# Side-chain substitutions in a nanobody against 2-oxo-4-hydroxy-4-carboxy-5-ureidoimidazoline decarboxylase

The target is 2-oxo-4-hydroxy-4-carboxy-5-ureidoimidazoline decarboxylase.

Target sequence: MADTINLAALNALPEEYFVRVLDGVFEHSPWVARGVAGQRPFTSVDMLHRAMIKCVQAAGHEAQLLLVRAHPELATKAAVSGGLTPESSSEQSGAGLDQCSSDEFATFMALNQAYREKFGFPFVLAVRGYDRAGIIEQFRRRLASTPGVEMAENLTQIYKIARLRLDDLILG

Starting nanobody (VHH), numbered sequentially along the chain: QLQLVESGGGLVQAGGSMRLSCAASRNLEDLFMGWHRQAPGKQRELVAKIFGDDTGYADSVKGRFTISRDNTKNTVYLQMNSLKVEDTAVYYCAAFDRETLRLYWGQGTQVTVSS

Predicted starting complex, target first:
Amino acid sequence: MADTINLAALNALPEEYFVRVLDGVFEHSPWVARGVAGQRPFTSVDMLHRAMIKCVQAAGHEAQLLLVRAHPELATKAAVSGGLTPESSSEQSGAGLDQCSSDEFATFMALNQAYREKFGFPFVLAVRGYDRAGIIEQFRRRLASTPGVEMAENLTQIYKIARLRLDDLILG
Amino acid sequence: QLQLVESGGGLVQAGGSMRLSCAASRNLEDLFMGWHRQAPGKQRELVAKIFGDDTGYADSVKGRFTISRDNTKNTVYLQMNSLKVEDTAVYYCAAFDRETLRLYWGQGTQVTVSS
């Protein structure tokens, strides 16, 4: 796993490397880190996190949809076998998603397909603190929602994921 | 743990060509590599970058400079063609290790383009 960096060191990096440090914070979306690099120095992780959220909010629906679509689905065998970023792999493994029973795996495959068919984007959940049953419960609850509500909820979950990743990455 | 040694700089006429080399003390597979330059009185700026097969260039050098690598020699190259006086600078090799979050610099090599 990657080491940590203190906030002062992060602020001092040339922009290209600032973006590389934050590469895993928003899934496959380096434009978010690039969009906030000019606002340095950040005096806290919270300030950095809020700036990144504002960058995503200002980017508009199309960019937000691409960001949501960049996130991996939960508990897929292909994703578990090497298709995830280190951050996503660690998060899903921490929730036990790499150890699903055959019935659980089939359940996740069906839920992922139903969600994708209904909404046109993947289900995103910050899984830290959930077990597999809890994740399934959240999945079933959110399947009953509407597209606009789910788009907003996915973005909220992405911001939570980003904050957890920033807290792991930035110490001091 | 990572040392970078640049070579290949010197004096060249405008319109000429020059190739810079950066030898790394370990393999390049996990390193984000780049060339930066610093002209007198200016800030250091990114010129070219390479990670795997993915490359990028500053607008001021696009079409004239080419970054490449040789993984068997742990070496990154900067081929500089159609050189201009404004390309005069100290050129630095940089390596960013994503796993350790460490940025390493070479000592630099002077490139002087005479008119």

All structures and binding outcomes described here are computational predictions, and none is an experimental measurement.

## 1. A94→F

The substitution A94→F, in CDR3 of the starting nanobody, gives a mutant that is predicted to bind far worse than this initial template. A94 only grazes Y17, a helix residue of the target, and with phenylalanine in its place the nanobody can no longer be positioned with confidence. A plausible inference is that the space beside Y17 admits a methyl group but not an aromatic ring. A light contact does not always mean there is room to fill.

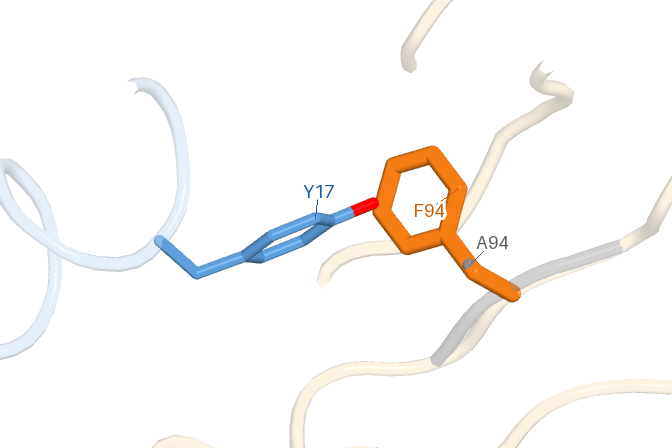
A94→F laid onto the template's pose, with the old side chain in gray, the new one in orange and target Y17 in blue. Each close-up shows one of several predicted models, with close polar atoms joined by dashes; the text follows the consensus of the predictions, so the two can differ.

## 2. L103→D

With L103→D in CDR3, the mutant comes out far behind the template in the prediction. The leucine rests against the target's loop residues L13 and P14 and the ring of Y17, whereas the mutant has no reliable binding geometry. Aspartate is shorter, charged and costly to strip of water, and this largely nonpolar patch probably offers it little in return.

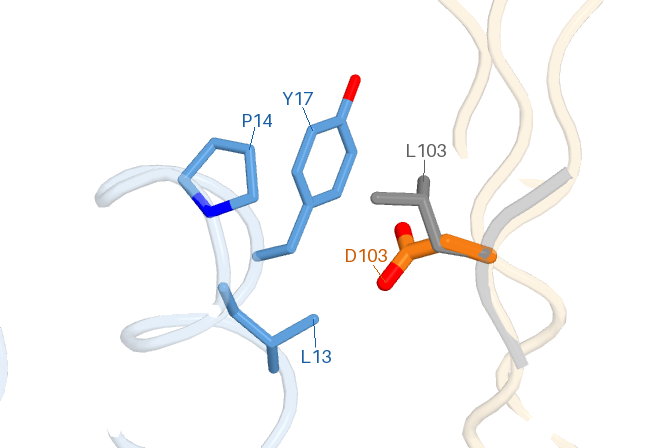
L103→D superimposed on the template's pose, beside target L13, P14 and Y17.

## 3. F96→Y

F96→Y, also in CDR3, makes a much poorer predicted binder. In the template, F96 lies against Y17, R20 and V21 on the target's helical surface. The mutant's placement is too uncertain to show what tyrosine would touch. Since the two side chains differ only by a hydroxyl, that group presumably lacks either room or a hydrogen-bonding partner.

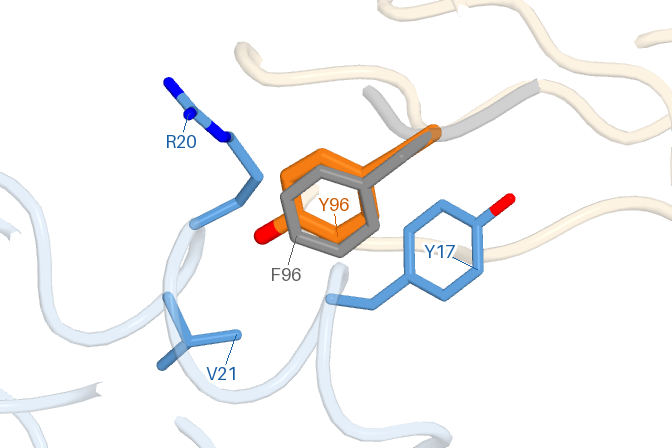
F96→Y laid onto the template's pose, with target Y17, R20 and V21.

## 4. L101→G

The CDR3 mutant L101→G is predicted to bind far worse than the template. L101 spans two parts of the target, touching D3, T4 and I5 of the N-terminal loop as well as helical V21, and no dependable complex emerges with glycine. Glycine removes the whole side chain and also loosens the backbone, so lost packing and a more flexible CDR3 may both contribute.

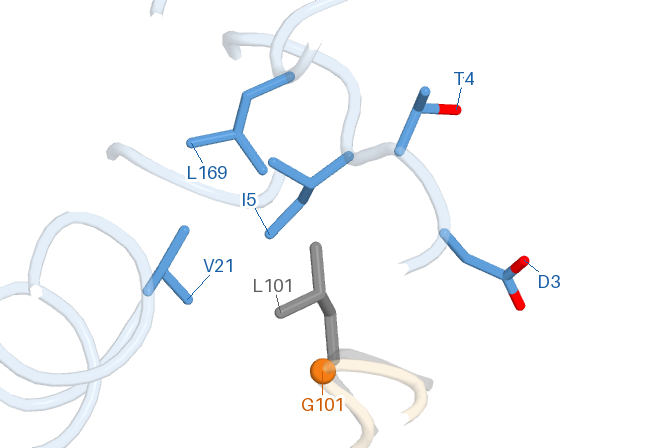
L101→G overlaid on the template's pose, among target D3, T4, I5, V21 and L169.

## 5. R98→V

R98→V leaves the nanobody far behind in the prediction. In the template this CDR3 arginine forms a salt bridge with target E87, while the valine mutant cannot be placed reliably. Loss of the charge pair may matter in this setting, but valine is also short and branched close to the backbone, which could limit its reach or disturb the loop. The mutant does not separate these explanations, and the starting design remains the template.

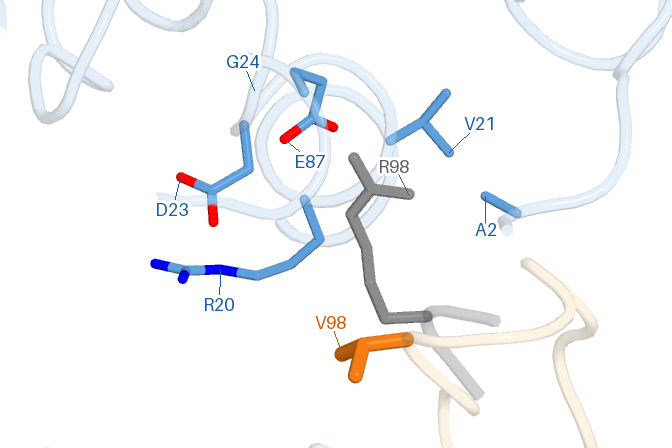
R98→V laid onto the template's pose, with target residues including R20, V21 and E87.

## 6. F51→E

The CDR2 substitution F51→E gives a far better predicted binder. F51 has no consistent contact with the target, but the glutamate forms a salt bridge with target R20. The neighbouring contacts shift too: binder F96 leaves R20 and gains target L13, and binder R98 comes to lie against R20.

The likely source of the gain is that an unengaged hydrophobic ring becomes a partner for a positive charge on the target, although the rearranged packing may help. This mutant becomes the template.

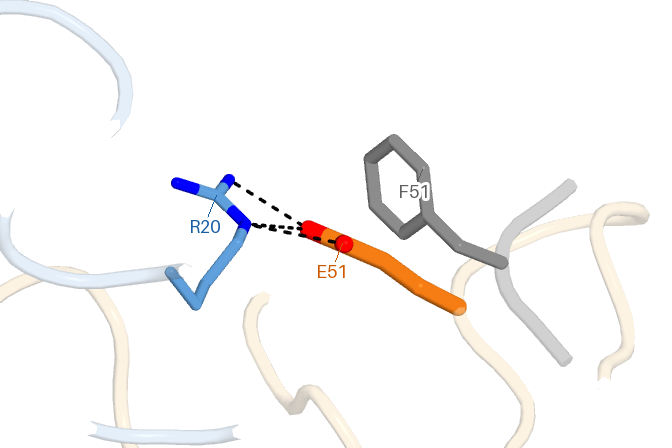
F51→E beside target R20.

## 7. T100→I

T100→I, in CDR3, comes out about level with the new template in the prediction. Threonine only brushes target D3 and T4, and isoleucine makes similarly glancing contact with A2 and T4. The position seems to lie at the rim of the interface, where a more hydrophobic side chain buries too little surface to matter. T100 is retained.

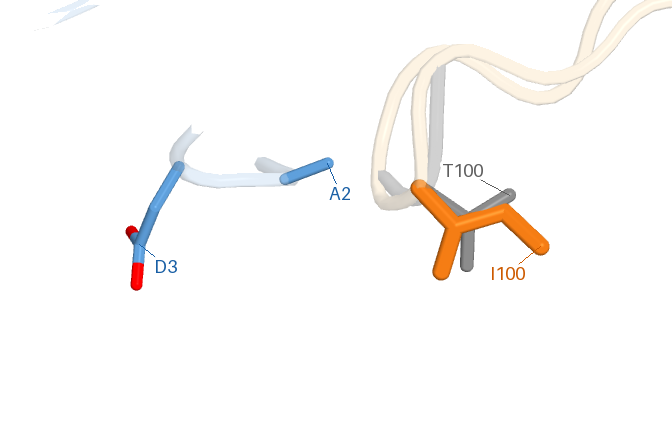
T100→I near target A2 and D3.

## 8. E51→A

Predicted binding is far worse after E51→A in CDR2. Alanine cannot make the glutamate's salt bridge with target R20, and the mutant settles into no trustworthy pose. This suggests that the benefit of F51→E comes from what glutamate supplies, since a side chain that merely lacks the bulky ring does not reproduce it.

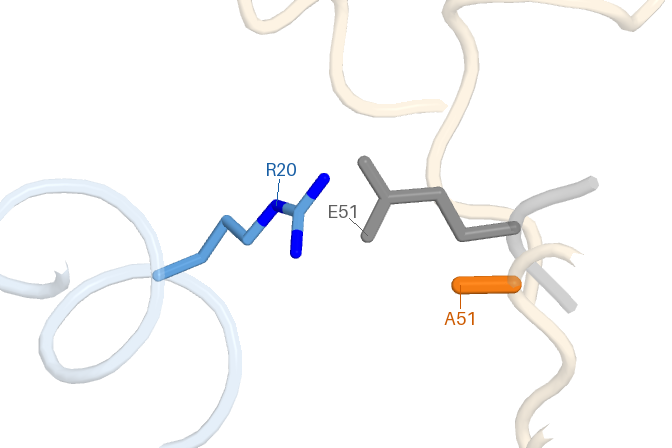
E51→A with target R20.

## 9. L101→D

The mutant carrying L101→D in CDR3 is a much poorer predicted binder than the template. Here the leucine packs against target T4 and I5, whereas aspartate keeps only the contact with I5. A carboxylate is a poor match for the hydrocarbon side chain of I5, and the nearby acidic D3 of the target may add to the penalty. Together with the glycine mutant, this points to a need for nonpolar bulk at position 101.

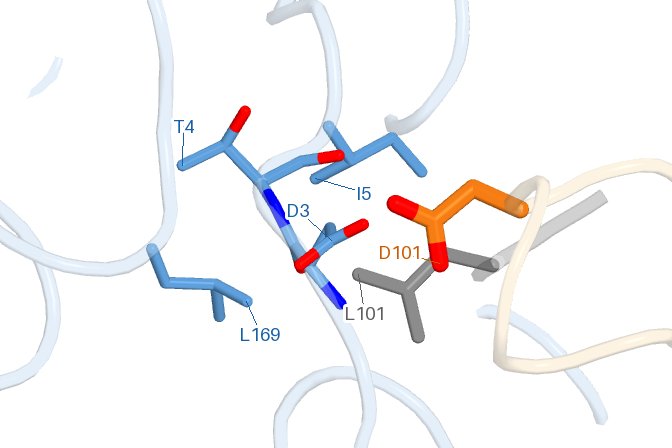
L101→D among target D3, T4, I5 and L169.

## 10. D53→G

D53→G leaves predicted binding essentially unchanged. Neither aspartate nor glycine at this CDR2 position makes a lasting contact with the target, which is consistent with the side chain being dispensable. The contrast with position 51 shows how much residues close together in one loop can differ in importance. The template keeps D53.

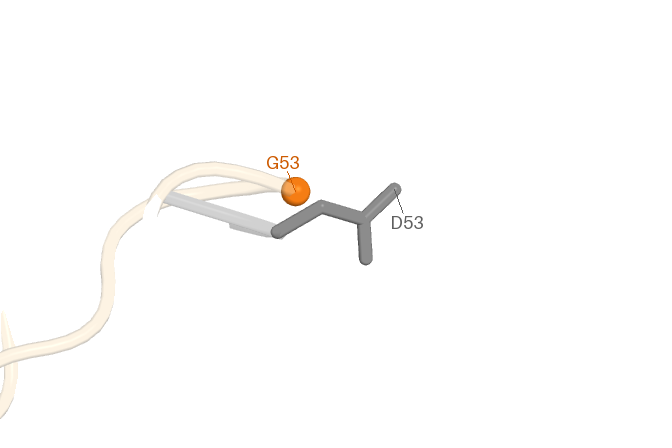
D53→G, with no target residue close enough to be drawn.

## 11. E51→Q

With E51→Q in CDR2, the nanobody comes out far behind the template in the prediction. Glutamine still reaches target R20, but a hydrogen bond replaces the salt bridge. Binder F96 also returns to R20 and loses target L13, as in the starting design.

Glutamine has nearly the size and shape of glutamate, so this is the clearest indication that the negative charge itself matters. The same reading fits phenylalanine and alanine, which are both uncharged and both far behind glutamate.

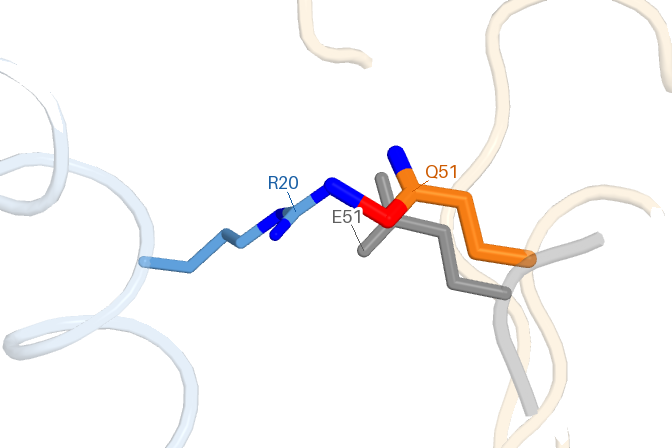
E51→Q next to target R20.

## 12. L103→I

The CDR3 mutant L103→I is predicted to bind far worse. Isoleucine touches the same target residues as leucine, namely L13, P14 and Y17, although binder F96 loses its contact with L13. These small differences do not fully explain so large a setback. Moving the branch point closer to the backbone may upset the joint fit of positions 96 and 103, in which case shape matters here as well as hydrophobicity.

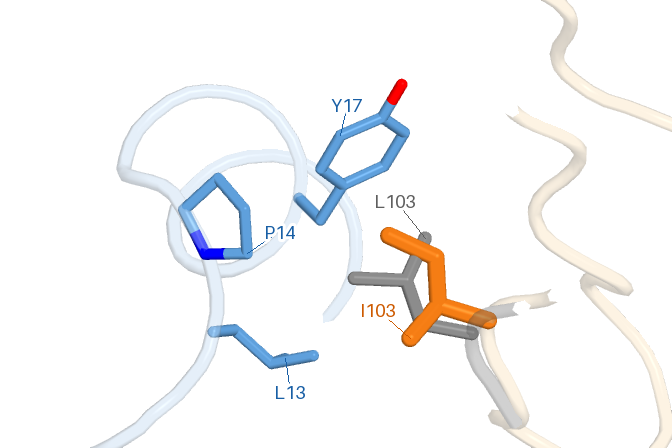
L103→I against target L13, P14 and Y17.

## 13. K49→L

K49→L, in CDR2, is neither a better nor a poorer predicted binder to any clear degree. The lysine forms a salt bridge with target E16 but also sits near the positive charge of target R34. Leucine gives up both interactions and instead rests on E16 and Y17. The lost attraction is perhaps offset by the new packing and the relief of repulsion. K49 stays in the template.

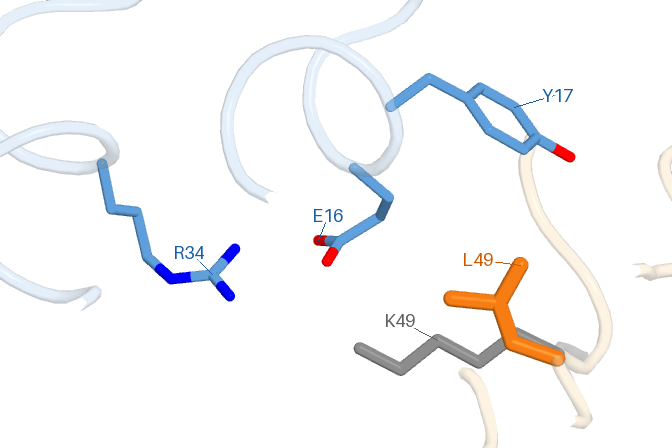
K49→L with target E16, Y17 and R34.

## 14. R98→L

R98→L in CDR3 comes out ahead in the prediction. In the present template, R98 lies against target R20, bringing two positive charges together. Leucine preserves the packing without the charge, and probably suits the aliphatic part of the R20 side chain. This mutant becomes the template.

Valine also removes the charge, yet R98→V is predicted to bind far worse than its own template. That substitution is made before E51 is present, when R98 pairs with target E87, and valine is shorter and differently branched. Either the setting or the shape could account for the contrast.

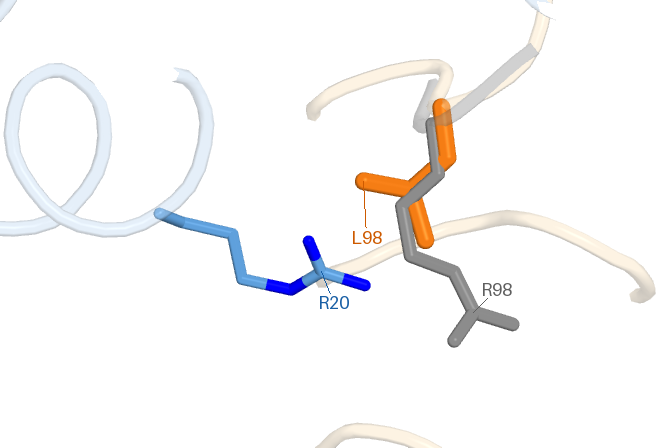
R98→L alongside target R20.

## 15. F32→L

The CDR1 mutant F32→L is predicted to bind about as well as the template. Leucine contacts target Y17 and R20 just as phenylalanine does, while elsewhere binder L101 loses touch with target T4. An aromatic ring therefore appears unnecessary at position 32 when another sizeable nonpolar side chain covers the same residues. The substitution is not carried forward.

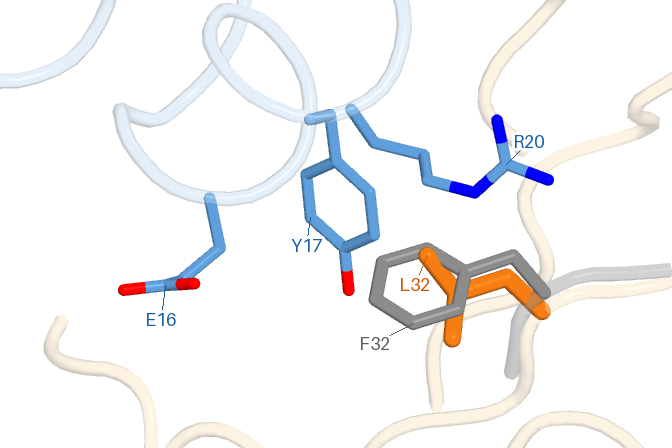
F32→L with target E16, Y17 and R20.

## The final design and what the target favors

The best design carries F51→E and R98→L. It is predicted to bind far better than the starting nanobody, with moderate confidence in the modelled interface.

Final sequence: QLQLVESGGGLVQAGGSMRLSCAASRNLEDLFMGWHRQAPGKQRELVAKIEGDDTGYADSVKGRFTISRDNTKNTVYLQMNSLKVEDTAVYYCAAFDLETLRLYWGQGTQVTVSS

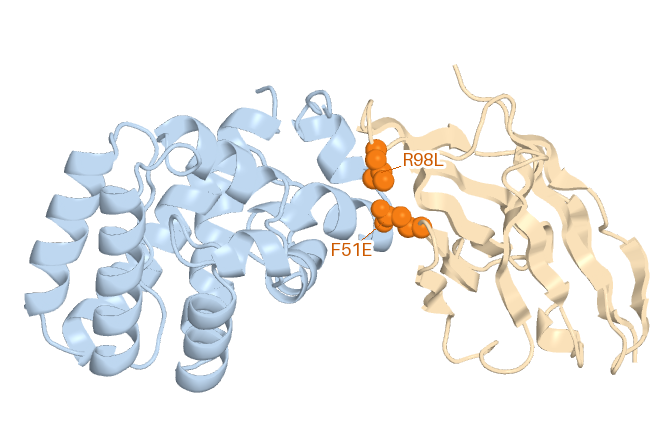
The whole final complex, with the target in pale blue, the binder in pale orange and the side chains from F51→E and R98→L as orange spheres.

The predictions favor a binder that surrounds the target's helical Y17 and R20 and extends onto the adjoining loops. Target R20 is best served by a negative charge at binder position 51, where glutamate far outperforms glutamine, alanine and phenylalanine. With that glutamate present, leucine is preferred to arginine at position 98.

The nonpolar contacts call for closely fitted CDR3 side chains: F96 against target L13, Y17 and V21, L101 against T4 and I5, and L103 against L13, P14 and Y17, with a small residue at position 94. The final model also has framework H36 hydrogen-bonded to target Y17, framework L46 and W105 against target E16 and P14 respectively, and a backbone hydrogen bond between binder E99 and target D3, though no mutant tests these. There is more latitude at binder positions 32 and 49, which accept leucine, at 53, which accepts glycine, and at 100, which accepts isoleucine.

The predictions argue against neutralizing position 51, placing aspartate at 101 or 103, removing the side chain at 101, or putting a large ring at 94, and against valine at 98 at least in the starting design. Even conservative substitutions in the nonpolar core, tyrosine at 96 and isoleucine at 103, are predicted to bind far worse.